Edits to a minibinder against Acinetobacter RuvX

Target, the Holliday junction resolvase RuvX: MKVIGFRSGSKSIRFAILEKNGENISLINSDKENELKIPITIKSEEDQIDWVYCEIERILRQNSNTDKIVVKMAEFTRSDTKVKRLISYFDAVILLNAKKANKEVTTKLYSQIGIKRMDVKEKSEAICGKTKQKWDEQIADAIYVAYSEF

Starting binder, 65 residues: QRLRESAAEVLAEADIDIDPEDASKFSFDYSKDIKRQAKGISYELDLDDDDEKALYTALLRRARQ

This is the structural model for those sequences.
């Protein structure tokens, strides 16, 4: 079983590709691309959305044997910010790409995957080790949300 | 000493590039856990690890004034 976890930020989207073979779960992209960084030269939201759409489509095409896609959704807060709107737009782009690729897709909050934000980085590192190209809390979110599907 | 402070002033001191409209929606309370507030605001504003560290450092410096 192969699962891709995504975690959108306002300036990049992090992702983790996990695969279970027998009892072993491994992080396929541990030493490879795990961040889709929006070029700073792309200014408008519509152009950022278009760029993200094309990049997610590429990731799904390059991993066409994926069984499930899961998005770690931003937690609900009372603040309405431009940052949170962009994150929501990019999450919608992931959902649309998954639909067009005929992939099972779902969104999850920390409570739905049984973890607290403060614990996610330590837990993800314990499961998969630190990633080589990008390692941060959002990469850990992408790892853990994918791990939760096994 | 000031116990509450606008996030816009602290973010500017830390040289963190955040839309002023977003920054204006947050403030810091120096009578409460500074590290937890920095992590919370970092999440709300989608700061990277370097900016989160810079924010925390700026808050600690200002709390000592």
């Amino acid at each position: 079983m192969k699962v891709i976890g995504f975690r959108s930020g306002s300036k990049s989207i992090r992702f983790a590709i996990l695969e279970k073979n027998g009892e072993n779960i491994s992080l396929i992209n541990s030493d490879k691309e795990n961040e889709l960084k929006i070029p700073i030269t792309i200014k408008s939201e519509e152009d950022q959305i278009d760029w993200v759409y094309c990049e997610i489509e590429r990731i799904l095409r390059q991993n066409s044997n994926t069984d499930k896609i899961v998005v770690k959704m931003a937690e609900f807060t009372r603040s309405d910010t431009k940052v949170k709107r962009l994150i929501s737009y990019f999450d919608a782009v992931i959902l649309l790409n998954a639909k067009k690729a005929n992939k099972e897709v779902t969104t999850k909050l920390y409570s739905q995957i049984g973890i607290k934000r403060m614990d996610v980085k330590e837990k993800s590192e314990a499961i998969c080790g630190k990633t080589k190209q990008k390692w941060d809390e959002q990469i850990a979110d992408a790892i853990y949300v994918a791990y939760s599907e096994f | 000493q000031r116990l509450r402070e606008s996030a816009a002033e602290v973010l500017a001191e830390a040289d963190i590039d955040i839309d002023p409209e977003d920054a204006s929606k947050f403030s810091f309370d120096y009578s409460k856990d500074i590290k937890r507030q920095a992590k919370g605001i970092s999440y709300e504003l989608d700061l990277d690890d370097d900016d989160e560290k810079a924010l925390y450092t700026a808050l600690l410096r200002r709390a000592r004034q």

The site includes a target loop spanning Glu75 to Thr81, the following helix with Lys82 and Lys84, and a polar patch around Arg117, Lys121 and Gln138. The binder meets it with helices 2 to 4 and adjoining loops, largely through acidic side chains. All structures and effects are computed rather than measured, each effect coming from a comparison of predicted interfaces. The baseline is the best design so far, initially the starting binder.

1. Changing phenylalanine 26 to leucine and glutamate 44 to alanine greatly reduces predicted binding. In the baseline, Phe26 rests against target Ser79 and Thr81, while Glu44 hydrogen-bonds to target Thr77 and pairs with Lys84. The mutant gives up both ring and carboxylate and cannot be placed reliably, so its contacts are unknown.

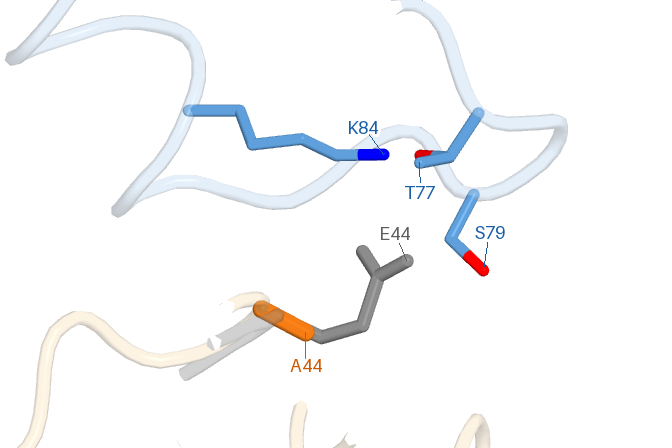
Glutamate 44 to alanine, overlaid on the baseline pose near target Thr77, Ser79 and Lys84, with the old side chain gray, the new orange and target residues blue. The close-ups each come from a single predicted structure, whose polar contacts are dashed; the text follows the consensus of the predictions, so the two can differ.

2. Aspartate 22 to glutamine, tyrosine 43 to glutamate and aspartate 46 to threonine together rank far worse. The original side chains all hydrogen-bond to target backbone: Asp22 at Lys82 and Val83, Tyr43 at Glu75, and Asp46 at Ser10. Such bonds demand precise reach, which the replacements may lack. No dependable pose emerges.

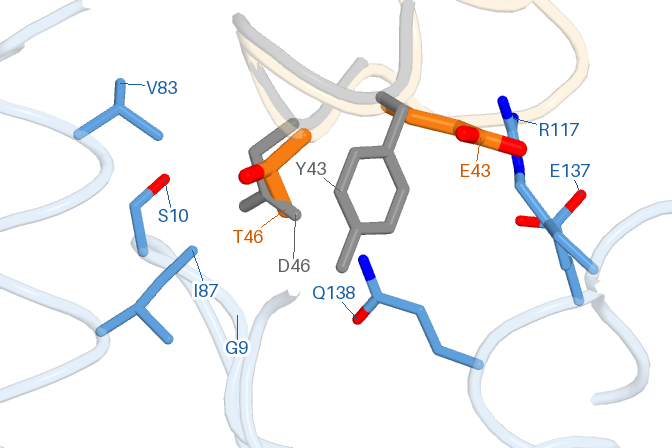
Aspartate 46 to threonine and tyrosine 43 to glutamate, overlaid on the baseline pose near target Ser10, Arg117 and Gln138.

3. Tyrosine 43 to glycine with aspartate 46 to alanine is predicted to be harmful. Gly43 loses the contact with target Glu75 and only grazes Arg117. Ala46 gives up side-chain bonds to target Ser10 and Gln138, holding the latter through its backbone instead. A new salt bridge from binder Lys39 to target Glu137 apparently cannot compensate.

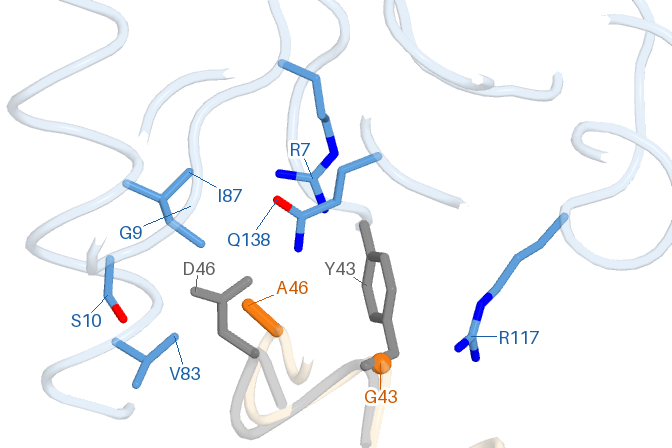
Aspartate 46 to alanine and tyrosine 43 to glycine, with target Ser10, Ile87, Arg117 and Gln138.

4. The mutant combining aspartate 22 to lysine, lysine 25 to asparagine and tyrosine 43 to glutamate scores far below the baseline. Its placement is uncertain. All three original residues bond to target backbone, and reversing the binder's charge beside target Lys82 plausibly adds repulsion.

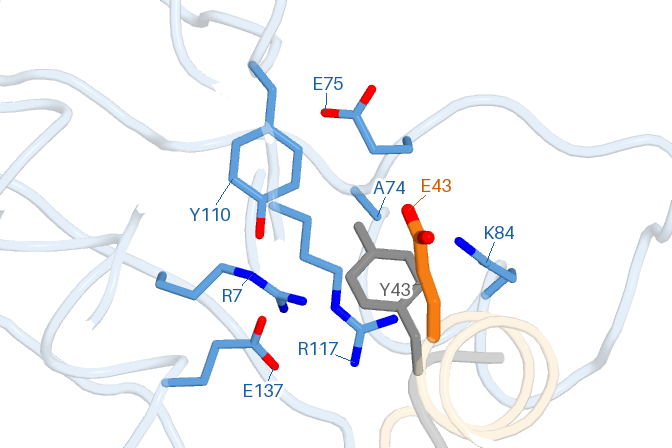
Tyrosine 43 to glutamate, with target Glu75, Lys84 and Arg117.

5. Lysine 25 to asparagine, phenylalanine 26 to tyrosine and glutamate 44 to lysine reduce predicted binding. The binder adopts a different pose, where the new residues merely brush target Arg78, Ser79 and Thr77, respectively. Hydrogen bonds to target Asp80 and Thr77 disappear, as does the salt bridge to Lys84, which a lysine cannot make.

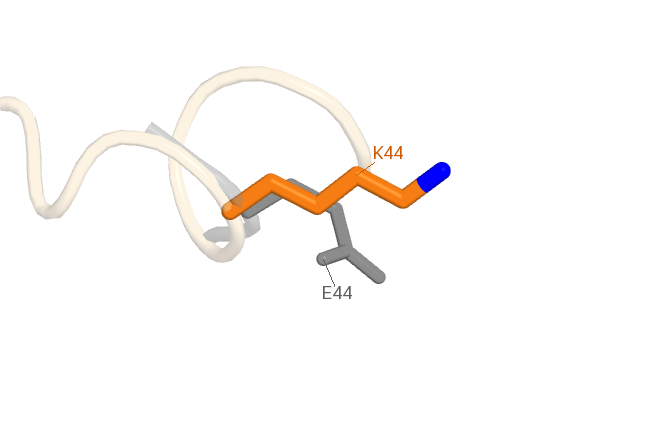
Glutamate 44 to lysine, with the old binder overlaid on the new pose and no target residue near enough to draw.

6. Phenylalanine 26 to leucine with glutamate 52 to histidine ranks far worse. The complex is too uncertain to interpret. Leucine may cover target Ser79 and Thr81 less well than a flat ring, and histidine removes a negative charge near target Arg117, although binder Glu52 has little contact there in the baseline.

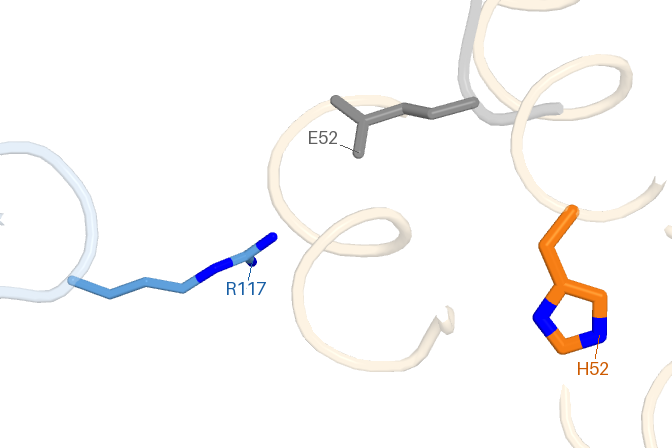
Glutamate 52 to histidine, overlaid on the baseline pose beside target Arg117.

7. Aspartate 22 to tyrosine, lysine 39 to aspartate and leucine 45 to isoleucine are predicted to be very harmful. No reliable pose results. In the baseline, Lys39 bonds to target Arg117 through its backbone and Leu45 hardly reaches target Val83. Losing the side-chain bonds of binder Asp22 is thus a plausible cause, though it is not isolated.

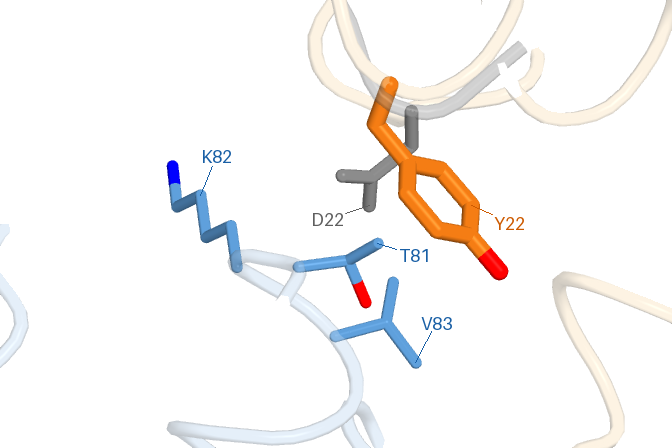
Aspartate 22 to tyrosine, with target Thr81, Lys82 and Val83.

8. With aspartate 22 to tryptophan, tyrosine 43 to glutamate and aspartate 46 to arginine, predicted binding is sharply reduced. The binder again has no trustworthy placement. Bulky residues replace two compact hydrogen-bond acceptors and may not fit against the target backbone, while Glu43 could repel target Glu75.

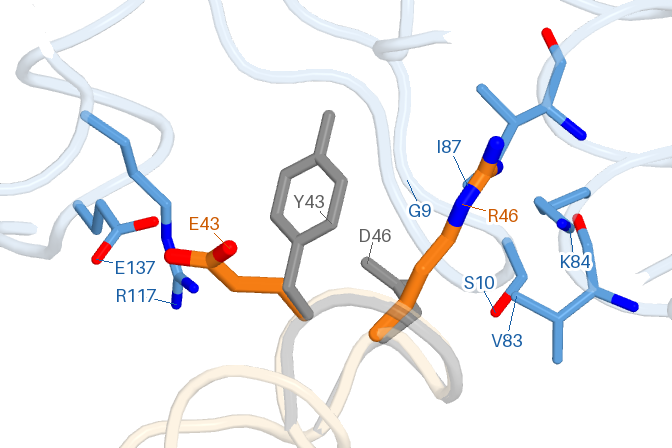
Aspartate 46 to arginine and tyrosine 43 to glutamate, overlaid on the baseline pose near target Ser10, Ile87 and Arg117.

9. Lysine 25 to isoleucine with tyrosine 43 to methionine improves predicted binding. Ile25 loses the hydrogen bond to target Asp80 and makes only glancing contact. Met43 still lies against target Glu75, without tyrosine's hydrogen bond, and its backbone now bonds to target Lys84. A slimmer, flexible side chain may let helix 3 settle better. Both edits enter the baseline.

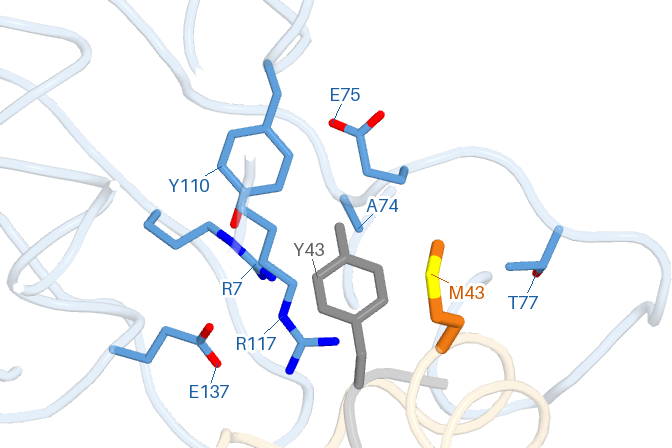
Tyrosine 43 to methionine, with target Glu75, Thr77 and Arg117.

10. Methionine 43 to tyrosine with aspartate 50 to glutamate scores far below the new baseline. Tyr43 regains its earlier contacts but loses the bond to target Lys84. Despite some gains elsewhere, binder Asp17 and Asp46 lose salt bridges to target Lys11 and Arg7. Position 50 has little target contact either way, which suggests, without proving, that the tyrosine is responsible.

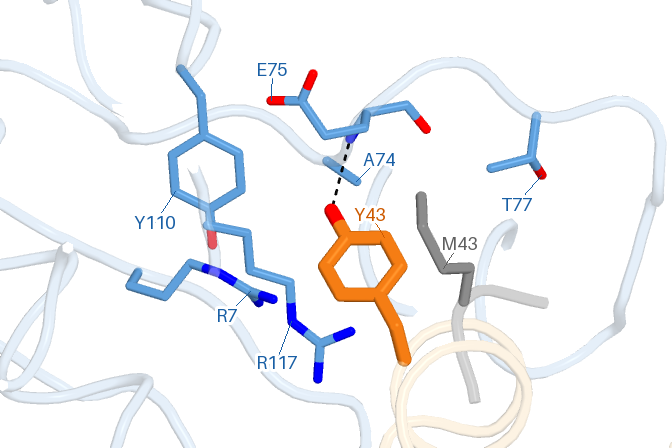
Methionine 43 to tyrosine, with target Arg7, Glu75 and Arg117.

11. Phenylalanine 26 to methionine with methionine 43 to alanine ranks worse. Ala43 keeps the backbone bond to target Lys84 but no longer reaches Glu75, and Met26 only skims target Thr81. Reduced packing at either position could explain the result.

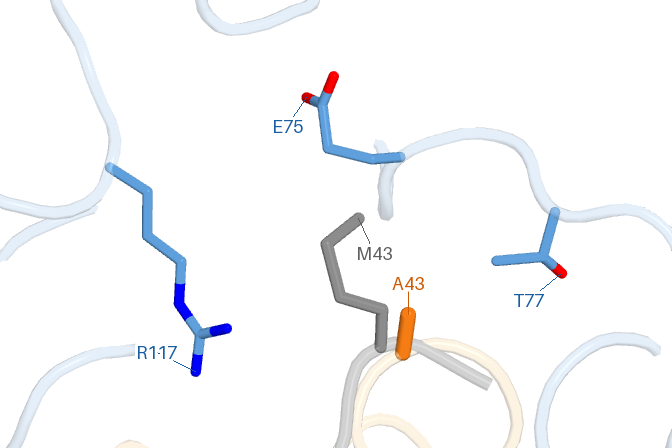
Methionine 43 to alanine, with target Glu75, Thr77 and Arg117.

12. Aspartate 22 to glutamine, phenylalanine 26 to methionine and aspartate 49 to glutamate greatly reduce predicted binding. The pose shifts, with Gln22 losing the bonds to target Lys82 and Val83 and Met26 leaving the target loop. Glu49 retains the salt bridge to target Lys121, so the damage more likely lies at the other two positions.

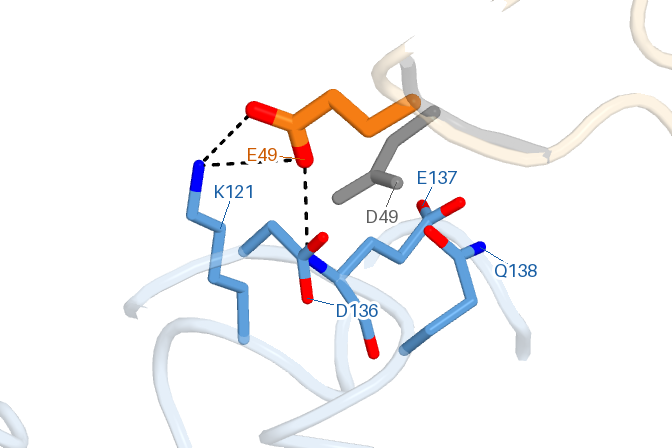
Aspartate 49 to glutamate, with the old binder overlaid on the new pose near target Lys121, Asp136 and Glu137.

13. Glutamate 9 to alanine, serine 42 to alanine and aspartate 48 to arginine are predicted to be helpful. Binder Asp48 sits near the like-charged target Asp136, whereas Arg48 forms a salt bridge with it and lies against target Gln138. Turning repulsion into attraction probably outweighs the nearby positive charges of target Arg14 and Lys134. Neither alanine makes lasting target contact, though both could stabilize their helices. All three edits are carried forward.

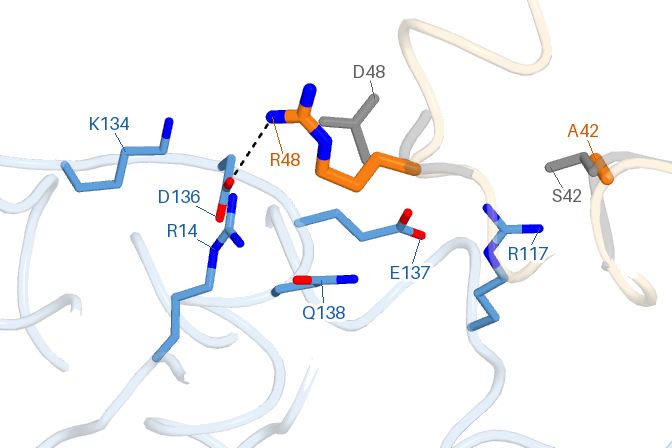
Aspartate 48 to arginine and serine 42 to alanine, with target Arg14, Arg117, Asp136 and Gln138.

14. Isoleucine 25 to leucine, leucine 45 to phenylalanine and aspartate 46 to glutamate rank far worse. Leu25 makes no lasting contact, but Phe45 meets target Thr81, and Glu46 pairs with target Lys84 as well as Arg7. These local gains do not explain the outcome. The added bulk may disturb neighbours, since binder Asp22 and Glu44 lose bonds to the target backbone at Val83 and Arg78.

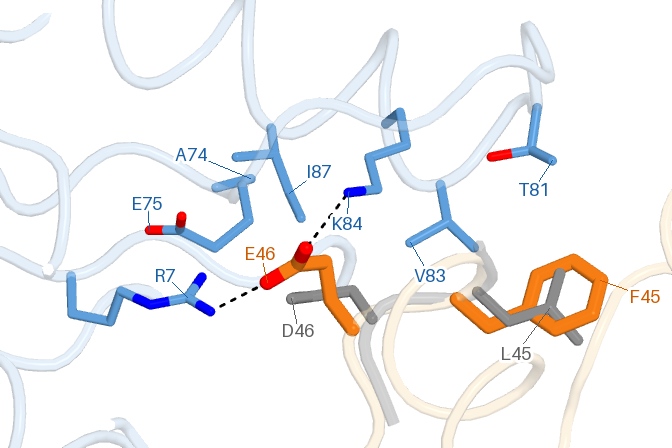
Aspartate 46 to glutamate and leucine 45 to phenylalanine, with target Arg7, Thr81 and Lys84.

15. The mutant with aspartate 22 to glutamine, glutamate 44 to leucine and arginine 48 to aspartate scores far below the baseline. In a shifted pose, Gln22 bonds to target Asp80 instead of Lys82 and Val83, and Leu44 cannot hydrogen-bond to target Thr77, Arg78 or Ser79. Asp48 pairs with target Arg14 in place of Asp136. Any of these changes could contribute.

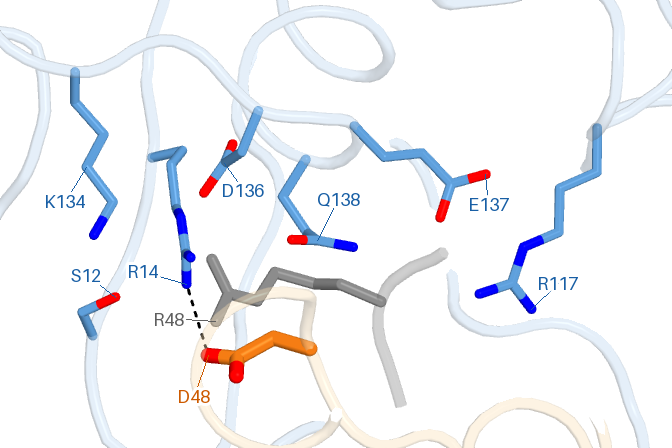
Arginine 48 to aspartate, with target Arg14, Asp136 and Gln138.

16. Phenylalanine 26 to glutamate with glutamate 44 to tyrosine is predicted to be very harmful. Glu26 keeps only a faint contact with target Ser79. Tyr44 still covers target Thr77 and Ser79 and gains a backbone bond to Thr81, but the carboxylate's hydrogen bonds are gone. Ring and acid appear not to be interchangeable along this target loop.

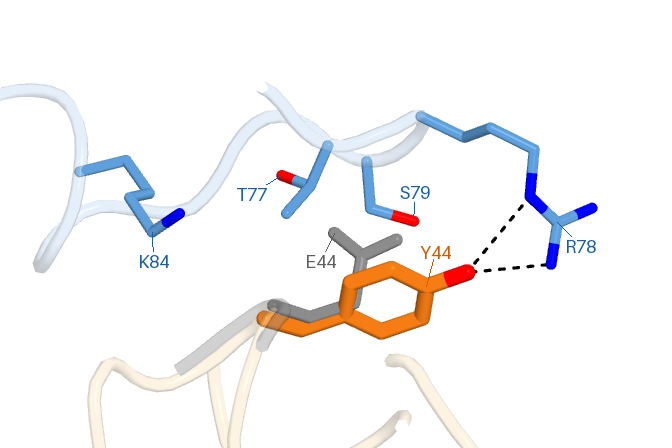
Glutamate 44 to tyrosine, with target Thr77, Arg78, Ser79 and Lys84.

The best design is mutant 13, which ranks far better than the start and carries Ala9, Ile25, Ala42, Met43 and Arg48: QRLRESAAAVLAEADIDIDPEDASIFSFDYSKDIKRQAKGIAMELDLRDDDEKALYTALLRRARQ

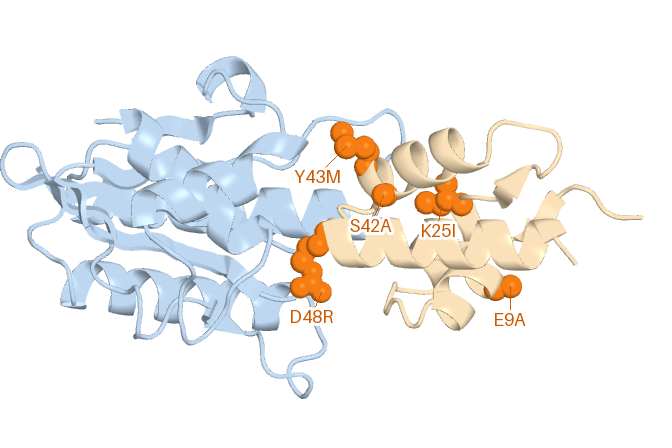
The final complex, with the target pale blue, the binder pale orange and side chains that differ from the start as orange spheres.

Because every mutant combines edits, preferences at single positions are inferences. The predictions favor acids of the appropriate length at three binder positions: Asp22 against the target backbone at Lys82 and Val83, where a helix begins, Glu44 along target Thr77 to Ser79, and Asp46 between target Arg7 and Gln138. They also favor phenylalanine at 26 over target Ser79 and Thr81, flexible, nonpolar methionine at 43, and arginine at 48 facing target Asp136. Binder Asp17, Asp19, Glu21, Asp49 and Glu52 add modelled salt bridges to target Lys11, Lys82, Arg85, Lys121 and Arg117, respectively.

The predictions disfavor neutralizing or reversing the acids at 22, 44 and 46, replacing Phe26, and placing an acid, a tiny residue or tyrosine at 43. Extra bulk at 45 and 46 also appears unfavorable, since added contacts there come with lost hydrogen bonds to the target backbone.